# Fitting an antibody to a Cupriavidus DUF2188 protein

How does an antibody grip a surface where opposite charges sit side by side? That was the problem posed by the DUF2188 domain-containing protein from Cupriavidus. Its site combined a loop bearing arginine and aspartate with a strand bearing valine, proline and tyrosine.

The target: MASKNIHVVPTYNGWAVQLEGGSGNEQRFTCQQHAIATGTEKAKRAKVELLIHGRDGQIHERNSFGQDTPDVQG

The starting antibody Fv: VH: EVQLVQSGAEVKKPGESLKISCQAFGYTFEKYFLEWIRQMPGQGLEWIGLIFLLLNIINYNENFKGQATLSADKSSSTAYLQWSSLKASDTAMYFCARAGSSRDLDTVFVYWGQGTMVTVSS VL: DVVMTQTPLSLPVTPGEPASISCTSGQSLLDSNGDNNLHWYLQKPGQSPKLLIYKASNRFSGVPDRFSGSGSGTDFTLKISRVEAEDVGVYFCSQVHGVHYTFGQGTKLEIK

All structures and binding effects were inferred from computational predictions, not measured. Numbering runs sequentially along each chain. I'll call antibody residues heavy or light; all others belong to the target. Each step modified the best design so far, the template.

## Heavy F33→A and heavy S101→H

Heavy F33, in CDR-H1, lay against target P10, R55, D56 and G57, sharing a backbone hydrogen bond with D56. In CDR-H3, heavy S101's backbone bonded to Q58.

The takeaway for alanine and histidine here: predicted binding deteriorated sharply. No reliable pose emerged, and the template stayed. Losing the ring may have left a hollow, though neither replacement was tested alone.

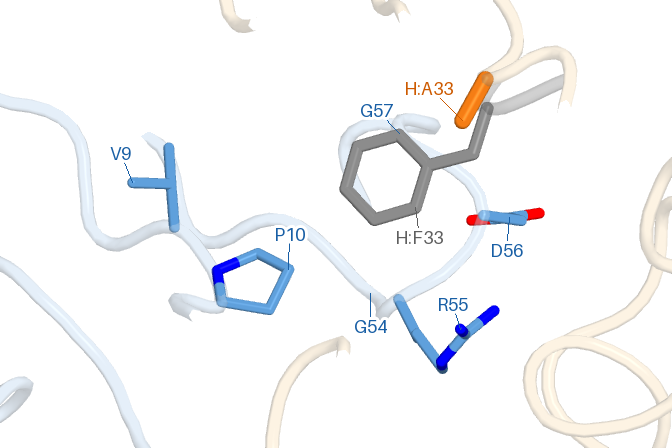
Heavy F33→A near target P10 and R55, with the old side chain gray, the new orange and target residues blue. In every panel, a dashed line is a polar contact in that particular model; the text follows the consensus of the predictions, so the two can differ.

## Heavy F33→L and heavy F52→L

This step put leucine at heavy F33, beside the charged loop, and at heavy F52, which touched H53 and G57 from CDR-H2.

Swapping in both left a far weaker predicted binder, with no trustworthy pose. Leucine is hydrophobic, but perhaps could not reproduce a flat aromatic face.

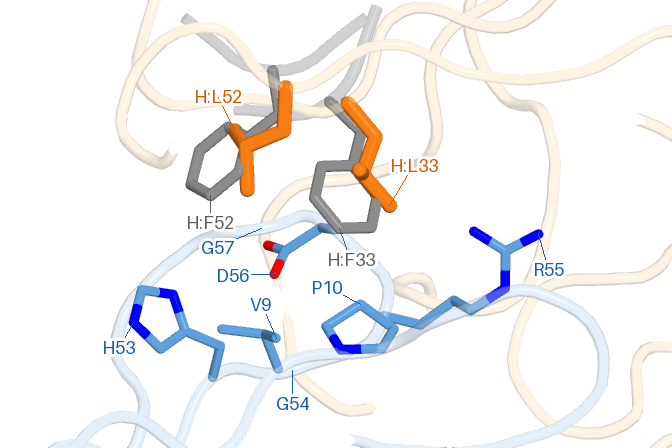
Heavy F33→L and heavy F52→L near target P10, H53 and G57.

## Heavy F33→L and heavy G100→D

The same leucine at heavy F33 now accompanied aspartate at heavy G100, a CDR-H3 residue that grazed D56.

There was reason to expect much weaker binding. The pose was unresolved, but an acid beside D56 could have compounded the ring's loss.

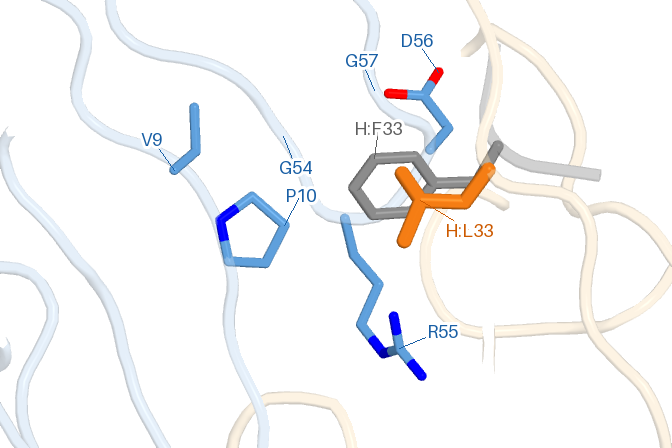
Heavy F33→L near target P10, R55 and D56.

## Heavy Y32→F and light V99→T

Heavy Y32, in CDR-H1, touched D56 and hydrogen-bonded to Q58. Light V99, in CDR-L3, lay along P10, T11 and Y12, pairing backbones with T11.

With the template as baseline, these replacements raised predicted affinity, and both were carried forward. Heavy F32 retained only packing against Q58. Light T99 kept the backbone pairing and added hydrogen bonds to the T11 and Y12 backbones, while its own backbone bonded to R55. Elsewhere, heavy L55 reached H53. Threonine offers a hydroxyl on a valine-like shape, which plausibly suited the strand, though either replacement could have helped.

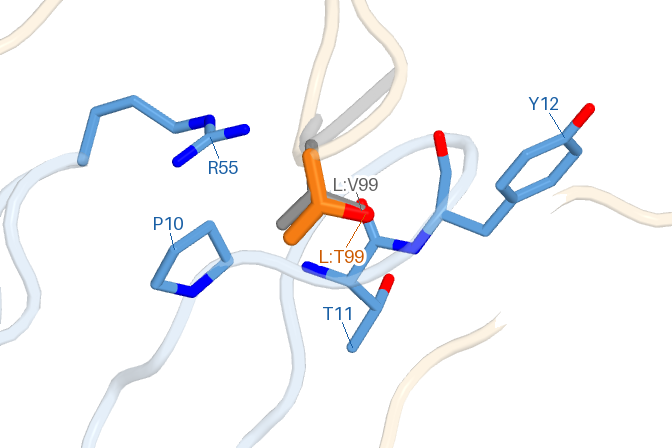
Light V99→T near target P10, T11, Y12 and R55.

## Heavy F33→L and light G98→N

Leucine again replaced heavy F33 beside P10, while asparagine replaced light G98, whose backbone bonded to R55.

Adding these was predicted to make binding far weaker, and left the pose uncertain. Besides the missing ring, CDR-L3 may have lost a conformation that glycine allowed.

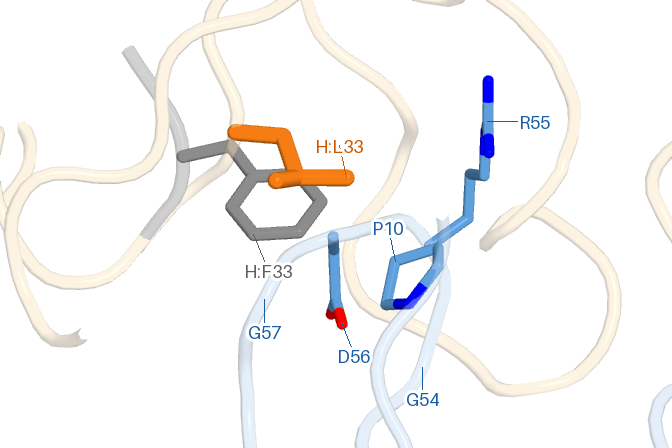
Heavy F33→L near target P10, D56 and G57.

## Heavy F33→M and heavy A99→E

Next, flexible methionine replaced the heavy F33 ring, and glutamate replaced heavy A99, which rested against D56 from CDR-H3.

The pair rendered the modelled antibody much less sticky. With no dependable pose, I can only suggest lost packing and repulsion from D56.

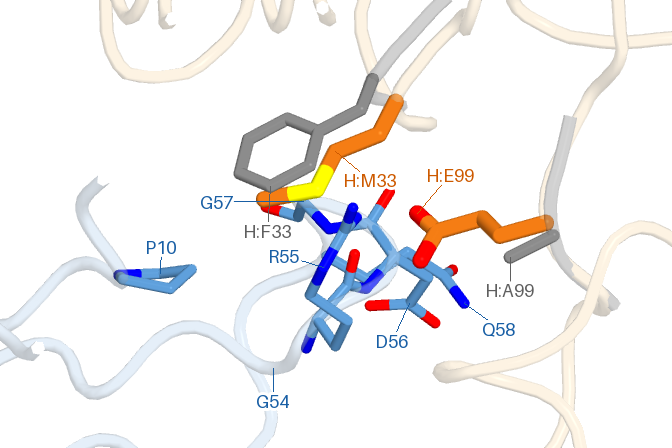
Heavy F33→M and heavy A99→E, overlaid on the earlier pose, near target R55 and D56.

## Heavy D106→G and light T99→W

Heavy D106, in CDR-H3, touched H60 and the like-charged D56. Light T99 held the strand through its hydrogen bonds.

The verdict for glycine and tryptophan: computed binding deteriorated severely, with no convincing pose. Any relief of repulsion was perhaps outweighed by a looser loop or a crowded strand.

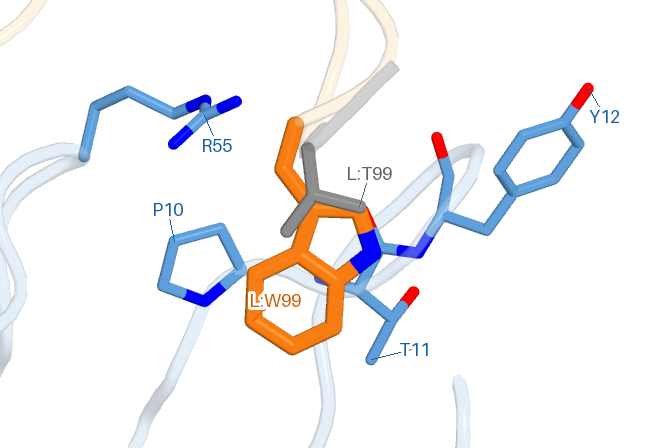
Light T99→W near target P10, T11 and Y12.

## Heavy L55→N and heavy N59→S

In CDR-H2, heavy L55 leaned on H7 and H53, while heavy N59 touched Y12 and bonded to its backbone.

Swapping in asparagine and serine left a much poorer predicted binder. Heavy N55 only skimmed H7, V9, Q18 and H53, and heavy S59 scarcely reached Y12. Lost hydrophobic packing and shorter reach may both have mattered.

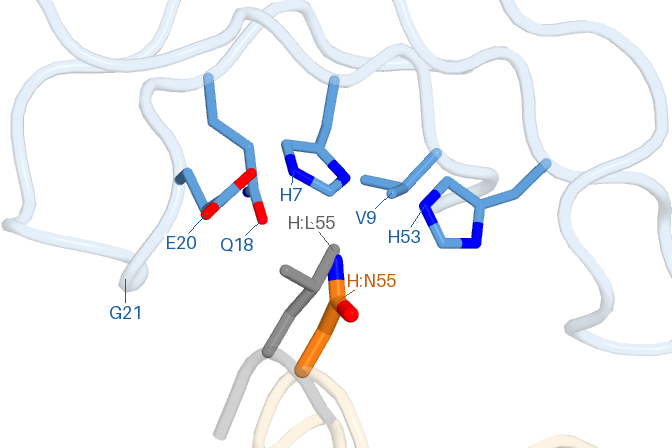
Heavy L55→N near target H7, V9, Q18 and H53.

## Light G98→D and light H100→P

In CDR-L3, light G98's backbone bonded to R55, and light H100 both contacted and hydrogen-bonded to Y12.

There were grounds to expect far weaker binding from aspartate and proline, and the pose was unreliable. Both restrict the backbone more than their predecessors, so the loop may have been distorted.

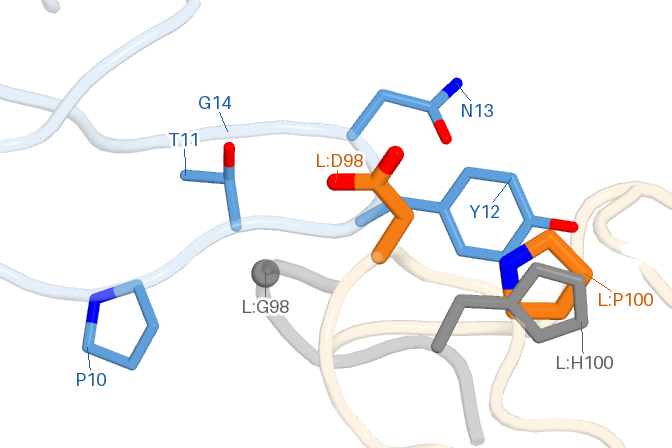
Light G98→D and light H100→P, overlaid on the earlier pose, near target Y12 and N13.

## Heavy G100→V and light S32→D

Heavy G100 just brushed D56, as light S32, in CDR-L1, did Q33.

Against the template, valine and aspartate greatly lowered predicted affinity. Heavy V100 still hardly met D56, while light D32 settled against Q33. Heavy E62 and heavy D106 gained bonds to Y12 and R55 respectively, but heavy L55 lost H53 and heavy S101 lost its Q58 bond. Added bulk may have shifted the fit.

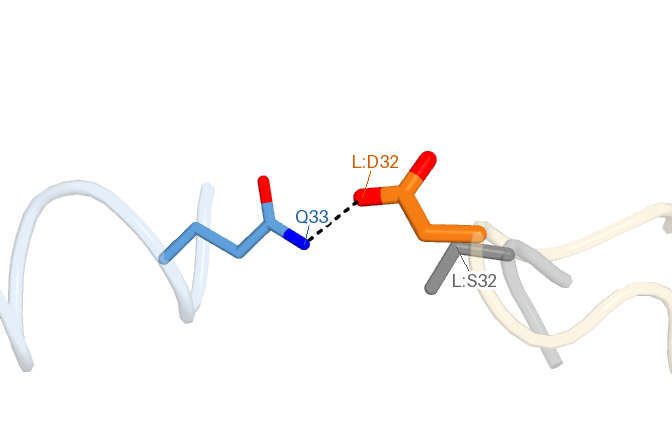
Light S32→D beside target Q33.

## Heavy S101→T and light Y101→K

Heavy S101 held Q58 through its backbone, and light Y101, in CDR-L3, lay against R55.

Adding threonine and lysine made essentially no difference to predicted binding, so the template stayed. Heavy T101 kept the bond, while light K101 had little contact with R55. That tyrosine's packing seemed dispensable, unless opposing effects cancelled.

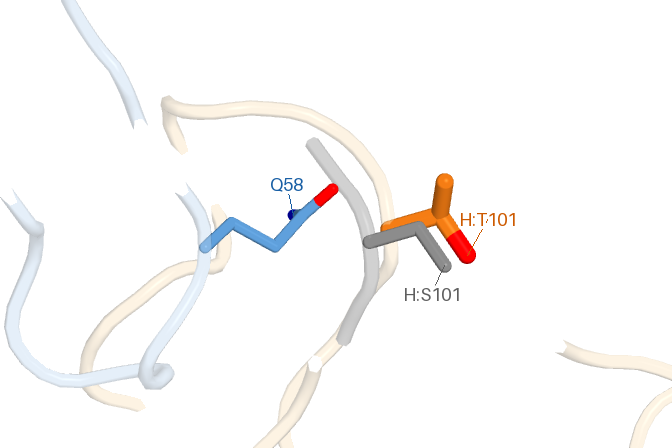
Heavy S101→T beside target Q58.

## Light H97→S and light H100→L

Now consider two CDR-L3 histidines. Light H97 touched N13 and bonded to its backbone; light H100 touched and bonded to Y12.

Serine and leucine rendered the modelled antibody stickier, and it became the template. Light S97 bonded to both the backbone and side chain of N13. Light L100 lay against Y12 without a hydrogen bond, and heavy R103 lost its bond to H60's backbone. Perhaps small serine fitted N13 more closely while leucine suited the tyrosine ring; their contributions were not separated.

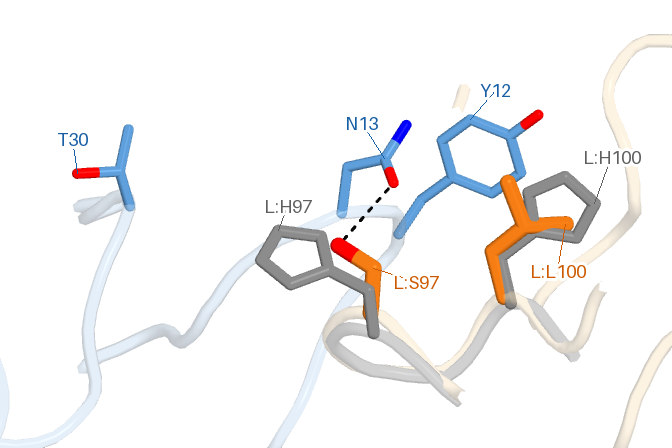
Light H97→S and light H100→L near target Y12 and N13.

## Heavy T107→D and light S32→D

Heavy T107, in CDR-H3, rested on R55, while light S32 grazed Q33.

The takeaway for two aspartates: predicted binding deteriorated. Yet heavy D107 still touched R55, light D32 bonded to Q33, and heavy R103 regained its bond to H60's backbone. These contacts did not explain the decline.

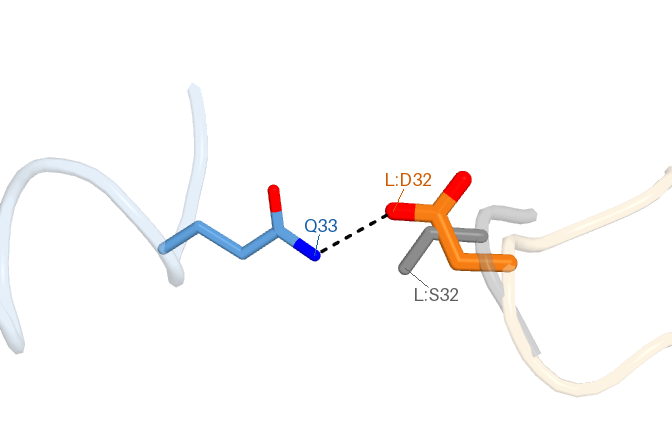
Light S32→D beside target Q33.

## Heavy I57→F and heavy S101→K

Heavy I57, in CDR-H2, sat against V9, and heavy S101 made its backbone bond to Q58.

Swapping in phenylalanine and lysine left a far weaker predicted binder. Heavy F57 met T11 instead, and heavy K101 only brushed D56 and Q58. Heavy N59 gained strand contacts, but heavy L55 lost H53, and bonds from heavy R103 to H60 and light S97 to N13's backbone disappeared. The larger side chains probably displaced the interface.

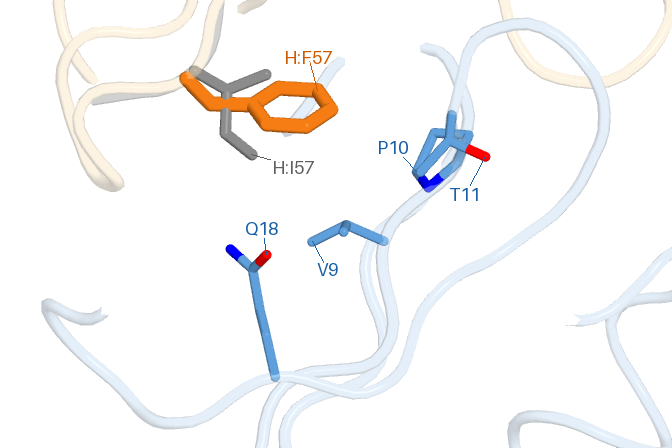
Heavy I57→F near target V9 and T11.

## Heavy E35→S and light L100→T

Heavy E35, in CDR-H1, formed a salt bridge with R55, and light L100 covered Y12.

There was reason to expect much weaker binding with serine and threonine. No credible pose remained; removing R55's charge partner and trimming the contact with Y12 were both plausible causes.

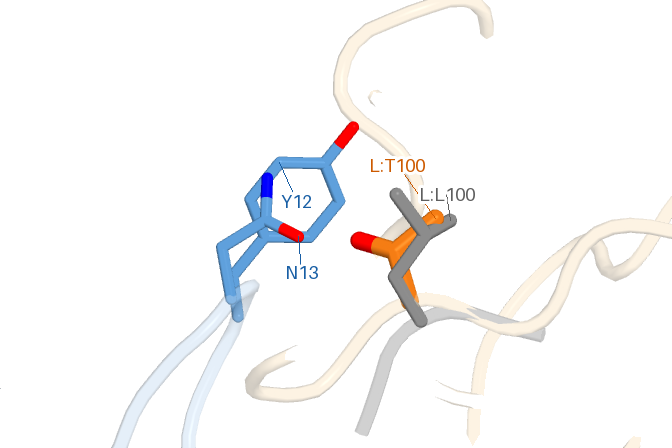
Light L100→T, overlaid on the earlier pose, near target Y12 and N13.

## Heavy L55→I and heavy G100→W

Heavy L55 contacted H7 and H53, while heavy G100 lay at the edge of D56.

Relative to the template, isoleucine and tryptophan steeply lowered predicted affinity, leaving the pose undetermined. Altered branching may have hurt, and tryptophan may have lacked room, like the other replacements of this glycine.

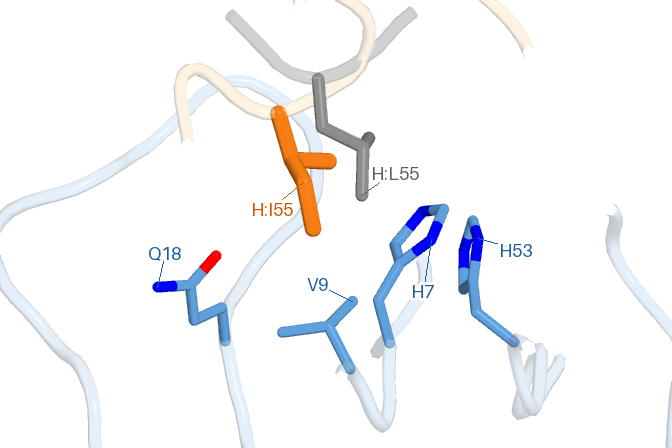
Heavy L55→I near target H7 and H53.

## Heavy Y32→F with light H97→S, V99→T and H100→L

These four replacements gave the best design, with a confidently modelled interface and far better predicted binding than the start.

Its sequence: VH: EVQLVQSGAEVKKPGESLKISCQAFGYTFEKFFLEWIRQMPGQGLEWIGLIFLLLNIINYNENFKGQATLSADKSSSTAYLQWSSLKASDTAMYFCARAGSSRDLDTVFVYWGQGTMVTVSS VL: DVVMTQTPLSLPVTPGEPASISCTSGQSLLDSNGDNNLHWYLQKPGQSPKLLIYKASNRFSGVPDRFSGSGSGTDFTLKISRVEAEDVGVYFCSQVSGTLYTFGQGTKLEIK

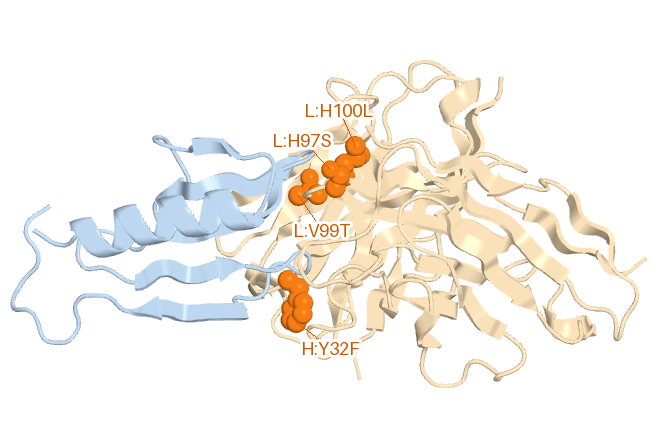
The final complex, with target pale blue, antibody pale orange and changed side chains as orange spheres.

So what did this target want? Replacements came in pairs, so individual preferences remain inferences.

Around target R55 and D56, the predictions favored aromatic rings at heavy 33 and 52, an acid at heavy 35, and small residues: alanine at heavy 99, glycine at heavy 100 and light 98. Beside Q58, they accepted phenylalanine at heavy 32 and serine or threonine at heavy 101.

From target H7 to N13, they favored aliphatic side chains at heavy 55, heavy 57 and light 100, with small hydroxyl-bearing residues at light 97 and 99.

They argued against removing the heavy F33 ring, adding acids around the charged loop, and forcing bulk into positions where compact residues already fitted.